# Minibinder variants against a MarR family transcriptional regulator

The target was a bacterial MarR family transcriptional regulator.

Target sequence: MTTNQLALENQLCFSLYRASRLVTRTYHDLLEKLNLTYPQYLVMLVLWEKEEVGMKELAARLDLDSGTLTPLIKRLTSLGLLTKSRDPQDERRAVLTLTPEGKKLREKAQSIPQEIYSICATEGVDLHQLKVELDRISEQLSG

Starting binder sequence: SRYYRMIRQEFEDFAQAWKEALDRGDYRRARRIYDDAVNFSVLFPDEGFTADDFYGDFDDALR

All structures and changes in binding described here were computed predictions, not measurements.

## p.Glu10Asp/p.Arg29Gln

The variant p.Glu10Asp/p.Arg29Gln was a better predicted binder than the starting design and became the incumbent. In the binder's first helix, the shorter Asp10 kept a hydrogen bond to target Thr37 and added one to Gln40, giving up contact with Pro39 and Leu72. In its second helix, Gln29 hydrogen-bonded to target Asp65, replacing arginine's salt bridge to Asp65 and hydrogen bond to Ser66. Neither mutation was tested alone.

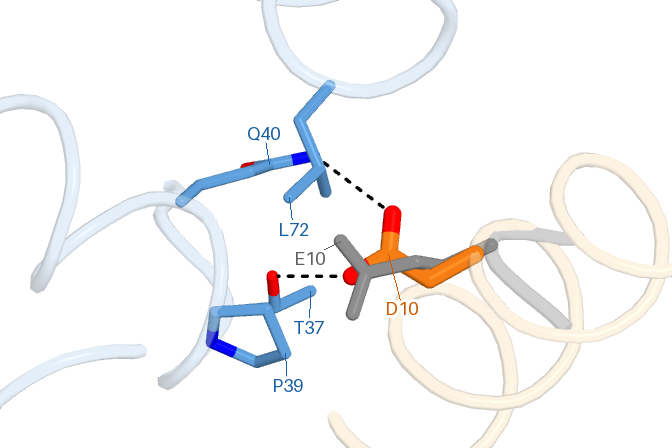
Binder p.Glu10Asp, with the old side chain gray, the new one orange, and target Thr37, Pro39, Gln40 and Leu72 blue. Dashes in these pictures mark polar contacts in a single prediction; the discussion ignores those that don't recur across predictions.

## p.Val38Ala/p.Pro45Gln

Predicted affinity rose with p.Val38Ala/p.Pro45Gln, and both second-helix mutations were carried forward. Binder position 38 had no lasting target contact with either side chain. Pro45 had rested against target Arg21, whereas Gln45 only grazed Tyr17 and Arg21. Nearby, binder Asp46 gained a salt bridge to target Arg21 and binder Glu47 met target His28, which may have outweighed a lost backbone hydrogen bond between binder Val42 and target Arg21.

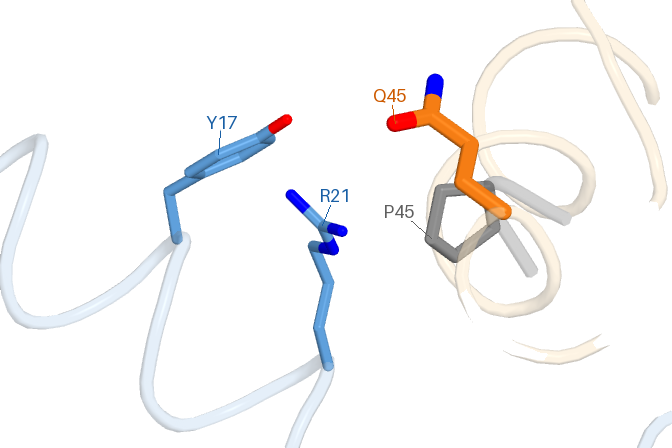
Binder p.Pro45Gln beside target Tyr17 and Arg21.

## p.Phe40Arg

The mutation p.Phe40Arg brought a large predicted loss and was not kept. On the second helix, Phe40 had nestled against target Pro39, Leu42 and Leu64, while arginine found no stable contact. A charged side chain was probably a poor match for this nonpolar patch.

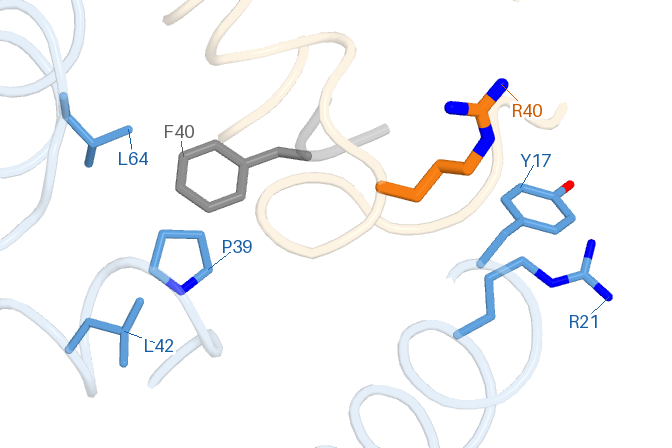
Binder p.Phe40Arg with target Tyr17, Arg21, Pro39, Leu42 and Leu64.

## p.Asp36Gln/p.Val42Ile

With p.Asp36Gln/p.Val42Ile, the design was a much poorer predicted binder, so the incumbent stood. In the second helix, Asp36 had touched target Leu64 and hydrogen-bonded to Thr68 and the Asp65 backbone, while binder Val42 had lain against target Tyr17 and Arg21. Neither replacement held a contact, and the binder shifted on the target. The loss could not be assigned to either mutation alone.

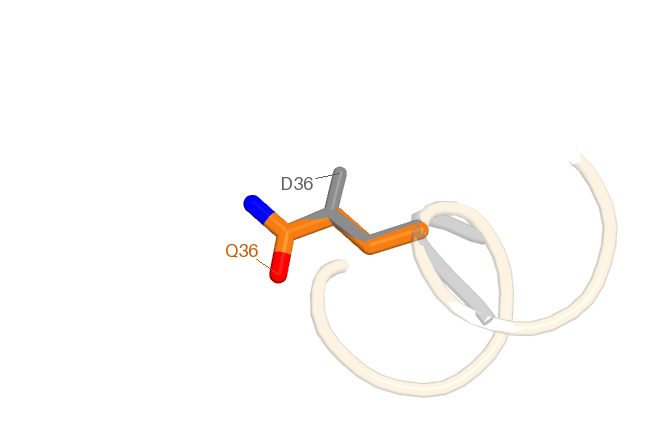
Binder p.Asp36Gln, with the old binder overlaid on the new pose and no target residue close enough to draw.

## p.Arg32His/p.Asp36Tyr

Predicted affinity fell steeply with p.Arg32His/p.Asp36Tyr, and the pair was dropped. On the second helix, His32 made a hydrogen bond to target Asp65 in place of arginine's salt bridge. Binder Tyr36 still touched target Leu64 and Thr68 but lacked aspartate's hydrogen bonds. Weaker polar pairing around the target's Asp65 loop was a plausible cause.

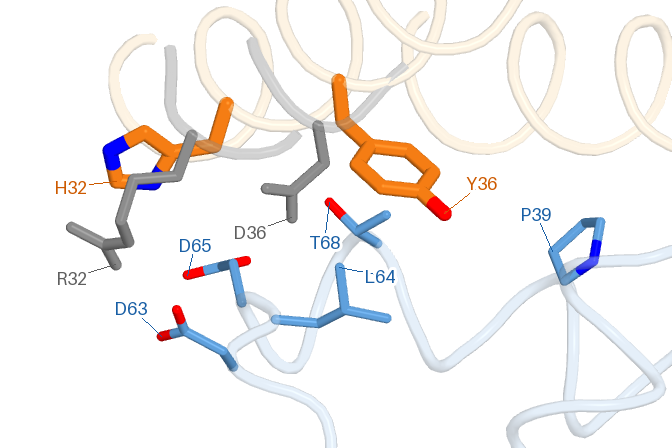
Binder p.Arg32His/p.Asp36Tyr near target Leu64, Asp65 and Thr68.

## p.Tyr3Ser

The mutation p.Tyr3Ser was predicted to impair binding and was set aside. Early in the first helix, Tyr3 had covered target His28, Glu32 and Thr37 and hydrogen-bonded to the Tyr38 backbone. Serine merely brushed target Glu32, and was probably too small to fill the space.

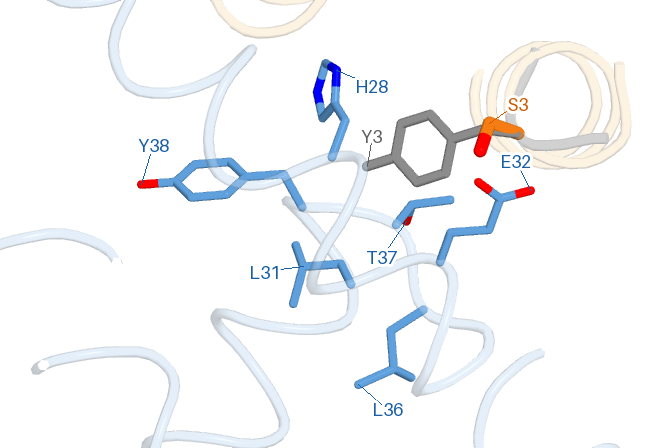
Binder p.Tyr3Ser facing target His28, Glu32, Thr37 and Tyr38.

## p.Tyr3Met/p.Gln29Arg

The pair p.Tyr3Met/p.Gln29Arg was predicted to be neutral, leaving the incumbent in place. Met3 lost tyrosine's hydrogen bond but lay against target His28, Leu31, Glu32 and Thr37. Binder Arg29 recovered its salt bridge to target Asp65 and hydrogen bond to Ser66. Beside the serine result, this suggested that bulk mattered more than hydrogen bonding at position 3, although the two mutations could have offset each other.

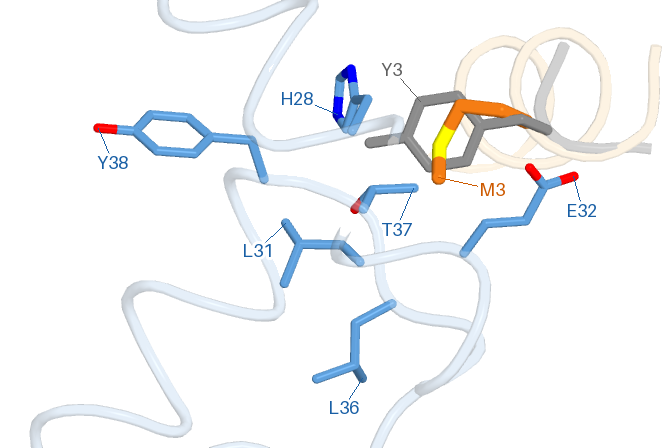
Binder p.Tyr3Met among target His28, Leu31, Glu32, Thr37 and Tyr38.

## p.Asp57Ile

A predicted gain came with p.Asp57Ile, and this variant became the incumbent. Position 57, in the binder's third helix, made no persistent target contact before or after. Elsewhere, binder Ile7 lost contact with target Thr37, and binder Asp46 lost a salt bridge to target Arg25. The contacts did not explain the gain.

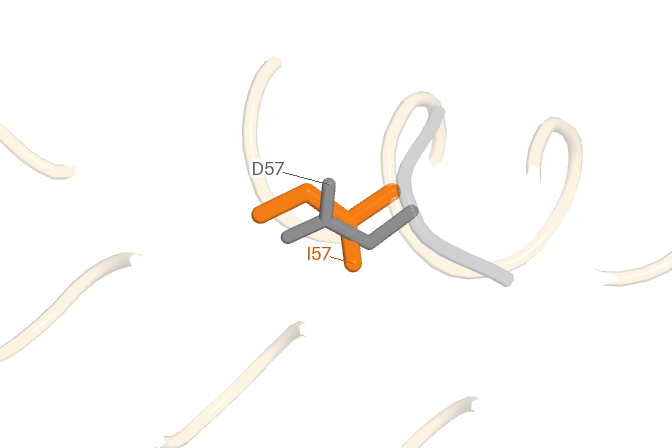
Binder p.Asp57Ile, with no target residue near enough to be shown.

## p.Asp13Tyr

The variant p.Asp13Tyr was a poorer predicted binder and was not retained. On the first helix, Asp13 had formed a salt bridge with target Arg75. Tyrosine leaned on target Pro71 instead, and binder Gln9 also parted from target Arg75. The ring's packing apparently did not make up for the missing charge pair.

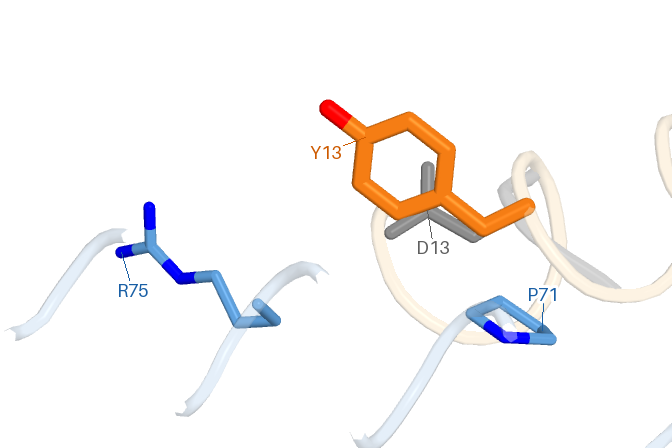
Binder p.Asp13Tyr next to target Pro71 and Arg75.

## p.Asp10Glu/p.Phe44Tyr

Together, p.Asp10Glu/p.Phe44Tyr were predicted to be deleterious, and neither was kept. Glu10 held the hydrogen bond to target Thr37 and regained Pro39 and Leu72, but lost the bond to Gln40. On the binder's second helix, Tyr44 traded packing against target Tyr38 and Pro39 for contact with His28 and a hydrogen bond to the Tyr38 backbone. Binder Tyr3 lost its own bond to that backbone, so the binder's tyrosines may have competed, though either mutation could have caused the loss.

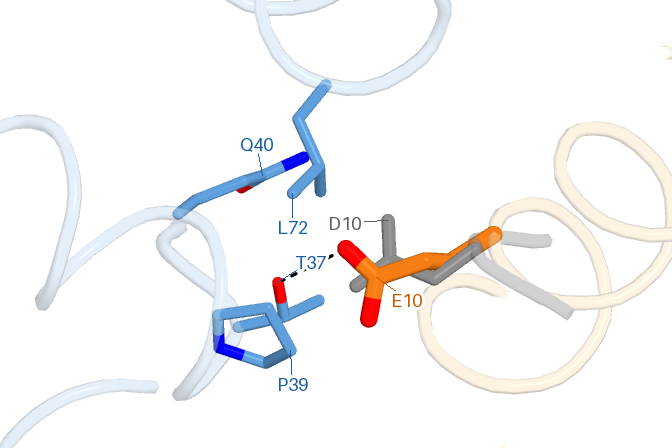
Binder p.Asp10Glu with target Thr37, Pro39, Gln40 and Leu72.

## p.Asp36His/p.Leu43Gln

A large predicted loss followed p.Asp36His/p.Leu43Gln, and the incumbent was unchanged. His36 preserved the hydrogen bond to the target's Asp65 backbone but not the one to Thr68. On the binder's second helix, Leu43 had spanned target Ser20, Thr24 and Tyr38, of which the more polar glutamine touched only Thr24. Both the missing bond and the reduced packing may have contributed.

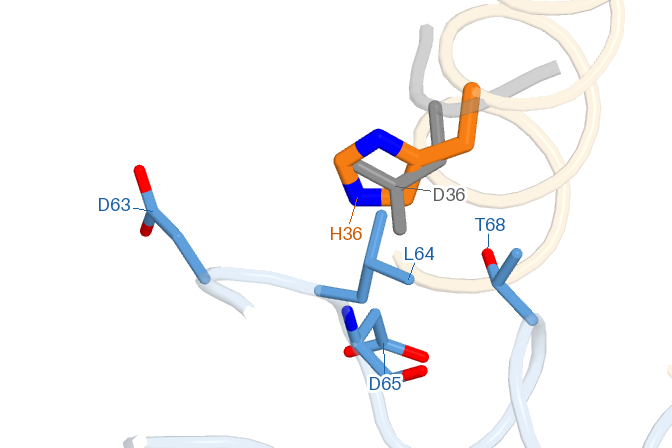
Binder p.Asp36His beside target Asp63, Leu64, Asp65 and Thr68.

## p.Asp10Tyr

On its own, p.Asp10Tyr was predicted to impair binding severely and was discarded. The ring touched target Thr37, Pro39, Gln40 and Leu72 but made neither of aspartate's hydrogen bonds. Binder Tyr3 also lost its hold on target Thr37 and Tyr38, suggesting that the bulky residue disturbed neighbouring contacts as well.

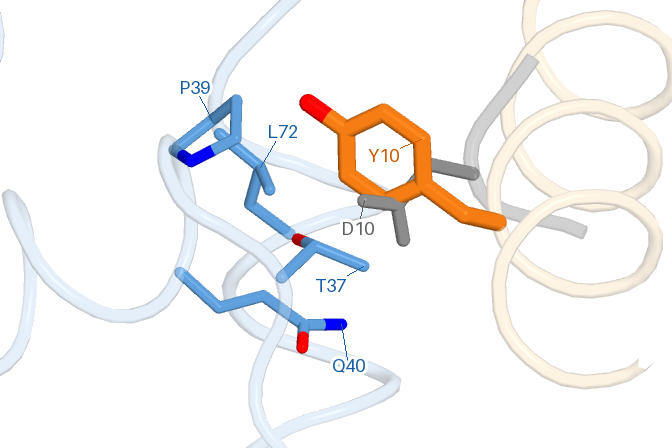
Binder p.Asp10Tyr among target Thr37, Pro39, Gln40 and Leu72.

## p.Asp36Pro

Predicted affinity fell sharply with p.Asp36Pro, which was not carried forward. Proline retained only the contact with target Leu64, losing the hydrogen bonds to Asp65 and Thr68. A new backbone hydrogen bond between binder Arg32 and target Thr68 evidently did not compensate. This variant isolated position 36, although proline's tendency to distort helices may have added to the cost.

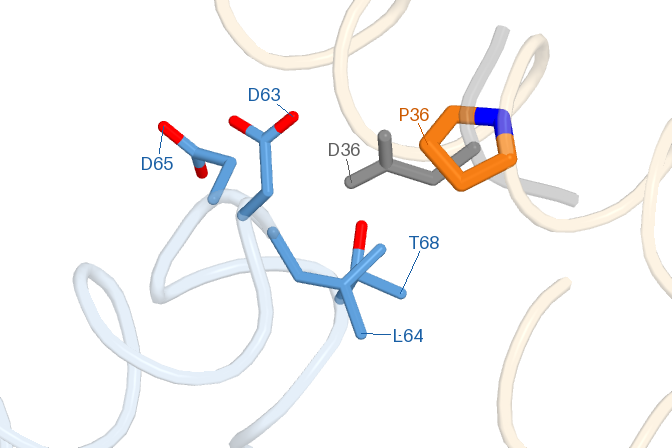
Binder p.Asp36Pro near target Asp63, Leu64, Asp65 and Thr68.

## p.Gln29Arg/p.Leu43Phe

The combination p.Gln29Arg/p.Leu43Phe gave a poorer predicted binder, and the incumbent remained. Arg29 again engaged target Asp65 and Ser66, and binder Phe43 touched target Ser20, Thr24 and Tyr38 just as leucine had. Binder Val42, however, lost contact with target Tyr17. Since Arg29 had appeared in a neutral variant, an awkward fit of the larger ring seemed the likelier cause, but it was not tested separately.

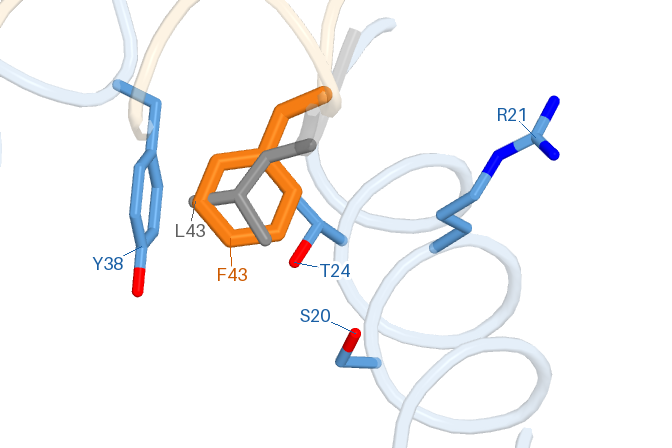
Binder p.Leu43Phe facing target Ser20, Arg21, Thr24 and Tyr38.

## p.Gln29Phe/p.Glu47Tyr

The pair p.Gln29Phe/p.Glu47Tyr was predicted to be strongly deleterious and was dropped. Phe29 lay against target Asp65 and Gly67 without glutamine's hydrogen bond. Late in the binder's second helix, Tyr47 still touched target His28 but hydrogen-bonded to Glu32 instead of to the histidine. Placing a nonpolar ring beside the target's Asp65 carboxylate may have been costly, as may removing the binder's charge at position 47.

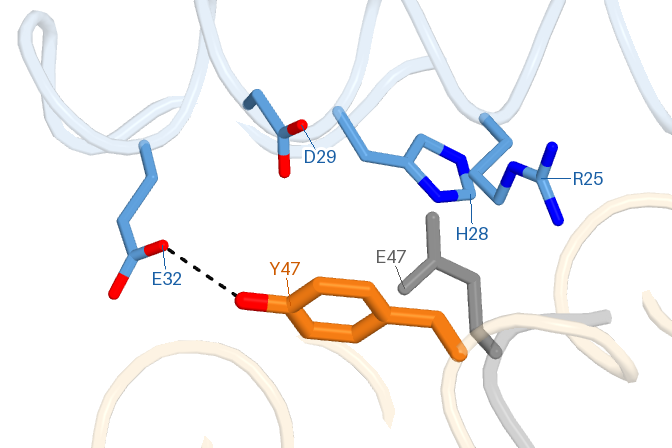
Binder p.Glu47Tyr with target Arg25, His28, Asp29 and Glu32.

## p.Asp36Glu/p.Gln45Ile

Predicted affinity was essentially unchanged by p.Asp36Glu/p.Gln45Ile, so the incumbent was retained. Glu36 kept the hydrogen bonds to both target Thr68 and the Asp65 backbone, unlike the other replacements tried there. This suggested that the carboxylate mattered more than side-chain length. Binder Ile45 rested on target Arg21 without glutamine's hydrogen bonds to Tyr17 and Arg21, which therefore appeared dispensable.

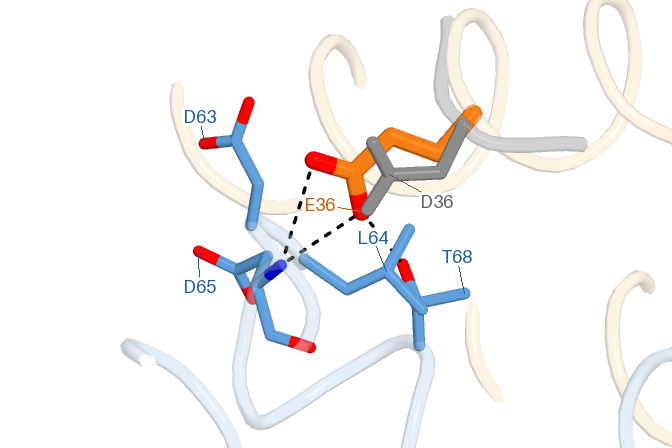
Binder p.Asp36Glu alongside target Asp63, Leu64, Asp65 and Thr68.

## p.Asp10Met

The mutation p.Asp10Met produced a predicted loss and was not adopted. Methionine contacted target Thr37, Pro39 and Leu72 but gave up the hydrogen bonds to Thr37 and Gln40. As with glutamate and tyrosine, broader packing seemed a poor substitute for aspartate's polar contacts.

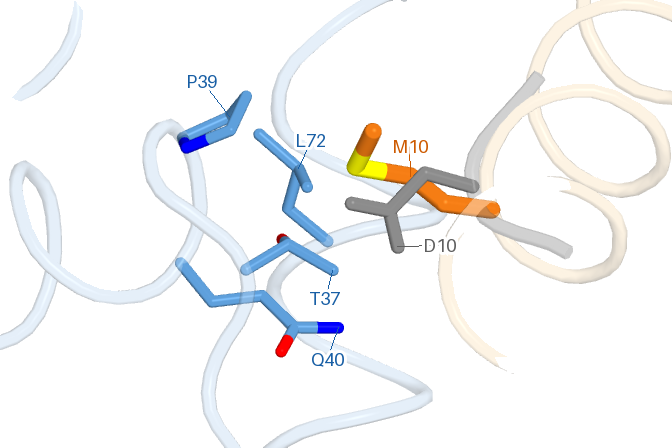
Binder p.Asp10Met beside target Thr37, Pro39, Gln40 and Leu72.

## Final design: p.Glu10Asp/p.Arg29Gln/p.Val38Ala/p.Pro45Gln/p.Asp57Ile

The best design overall was the incumbent established by p.Asp57Ile. It was a far better predicted binder than the starting design, and its interface was modelled with confidence.

Final binder sequence: SRYYRMIRQDFEDFAQAWKEALDRGDYRQARRIYDDAANFSVLFQDEGFTADDFYGIFDDALR

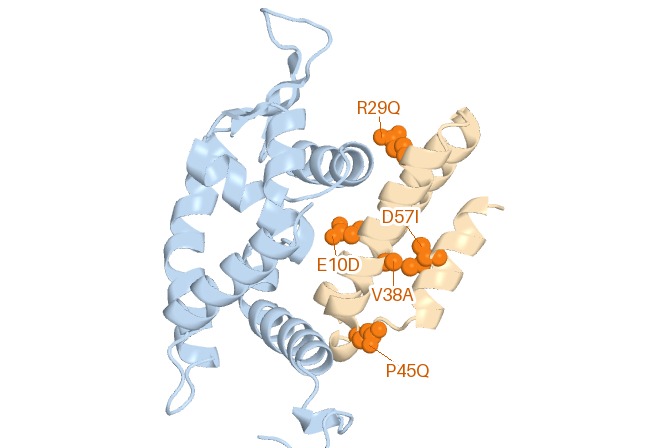
The whole final complex, with the target pale blue, the binder pale orange and side chains that differ from the start as orange spheres.

## What the predictions favored against this target

Single mutations pointed to binder positions 3, 10, 13, 36 and 40 as carrying the interface. The predictions favored acidic side chains at three of them: a short aspartate at 10 for target Thr37 and Gln40, aspartate at 13 for target Arg75, and aspartate or glutamate at 36 for target Thr68 and the Asp65 backbone. They favored nonpolar bulk at the others: phenylalanine at 40 against target Pro39, Leu42 and Leu64, and tyrosine, or probably methionine, at 3 against target His28, Glu32 and Thr37.

Paired mutations gave less certain support for leucine at binder position 43 and for polar partners of target Asp65 at binder positions 29 and 32. Binder position 45 appeared tolerant, and isoleucine was preferred to aspartate at 57 for no reason visible at the interface.

The changes to avoid, by these predictions, were arginine at binder position 40, a side chain as small as serine at 3, proline at 36, and any exchange of the carboxylates at 10, 13 or 36 for a ring or nonpolar group, even one that touched more of the target.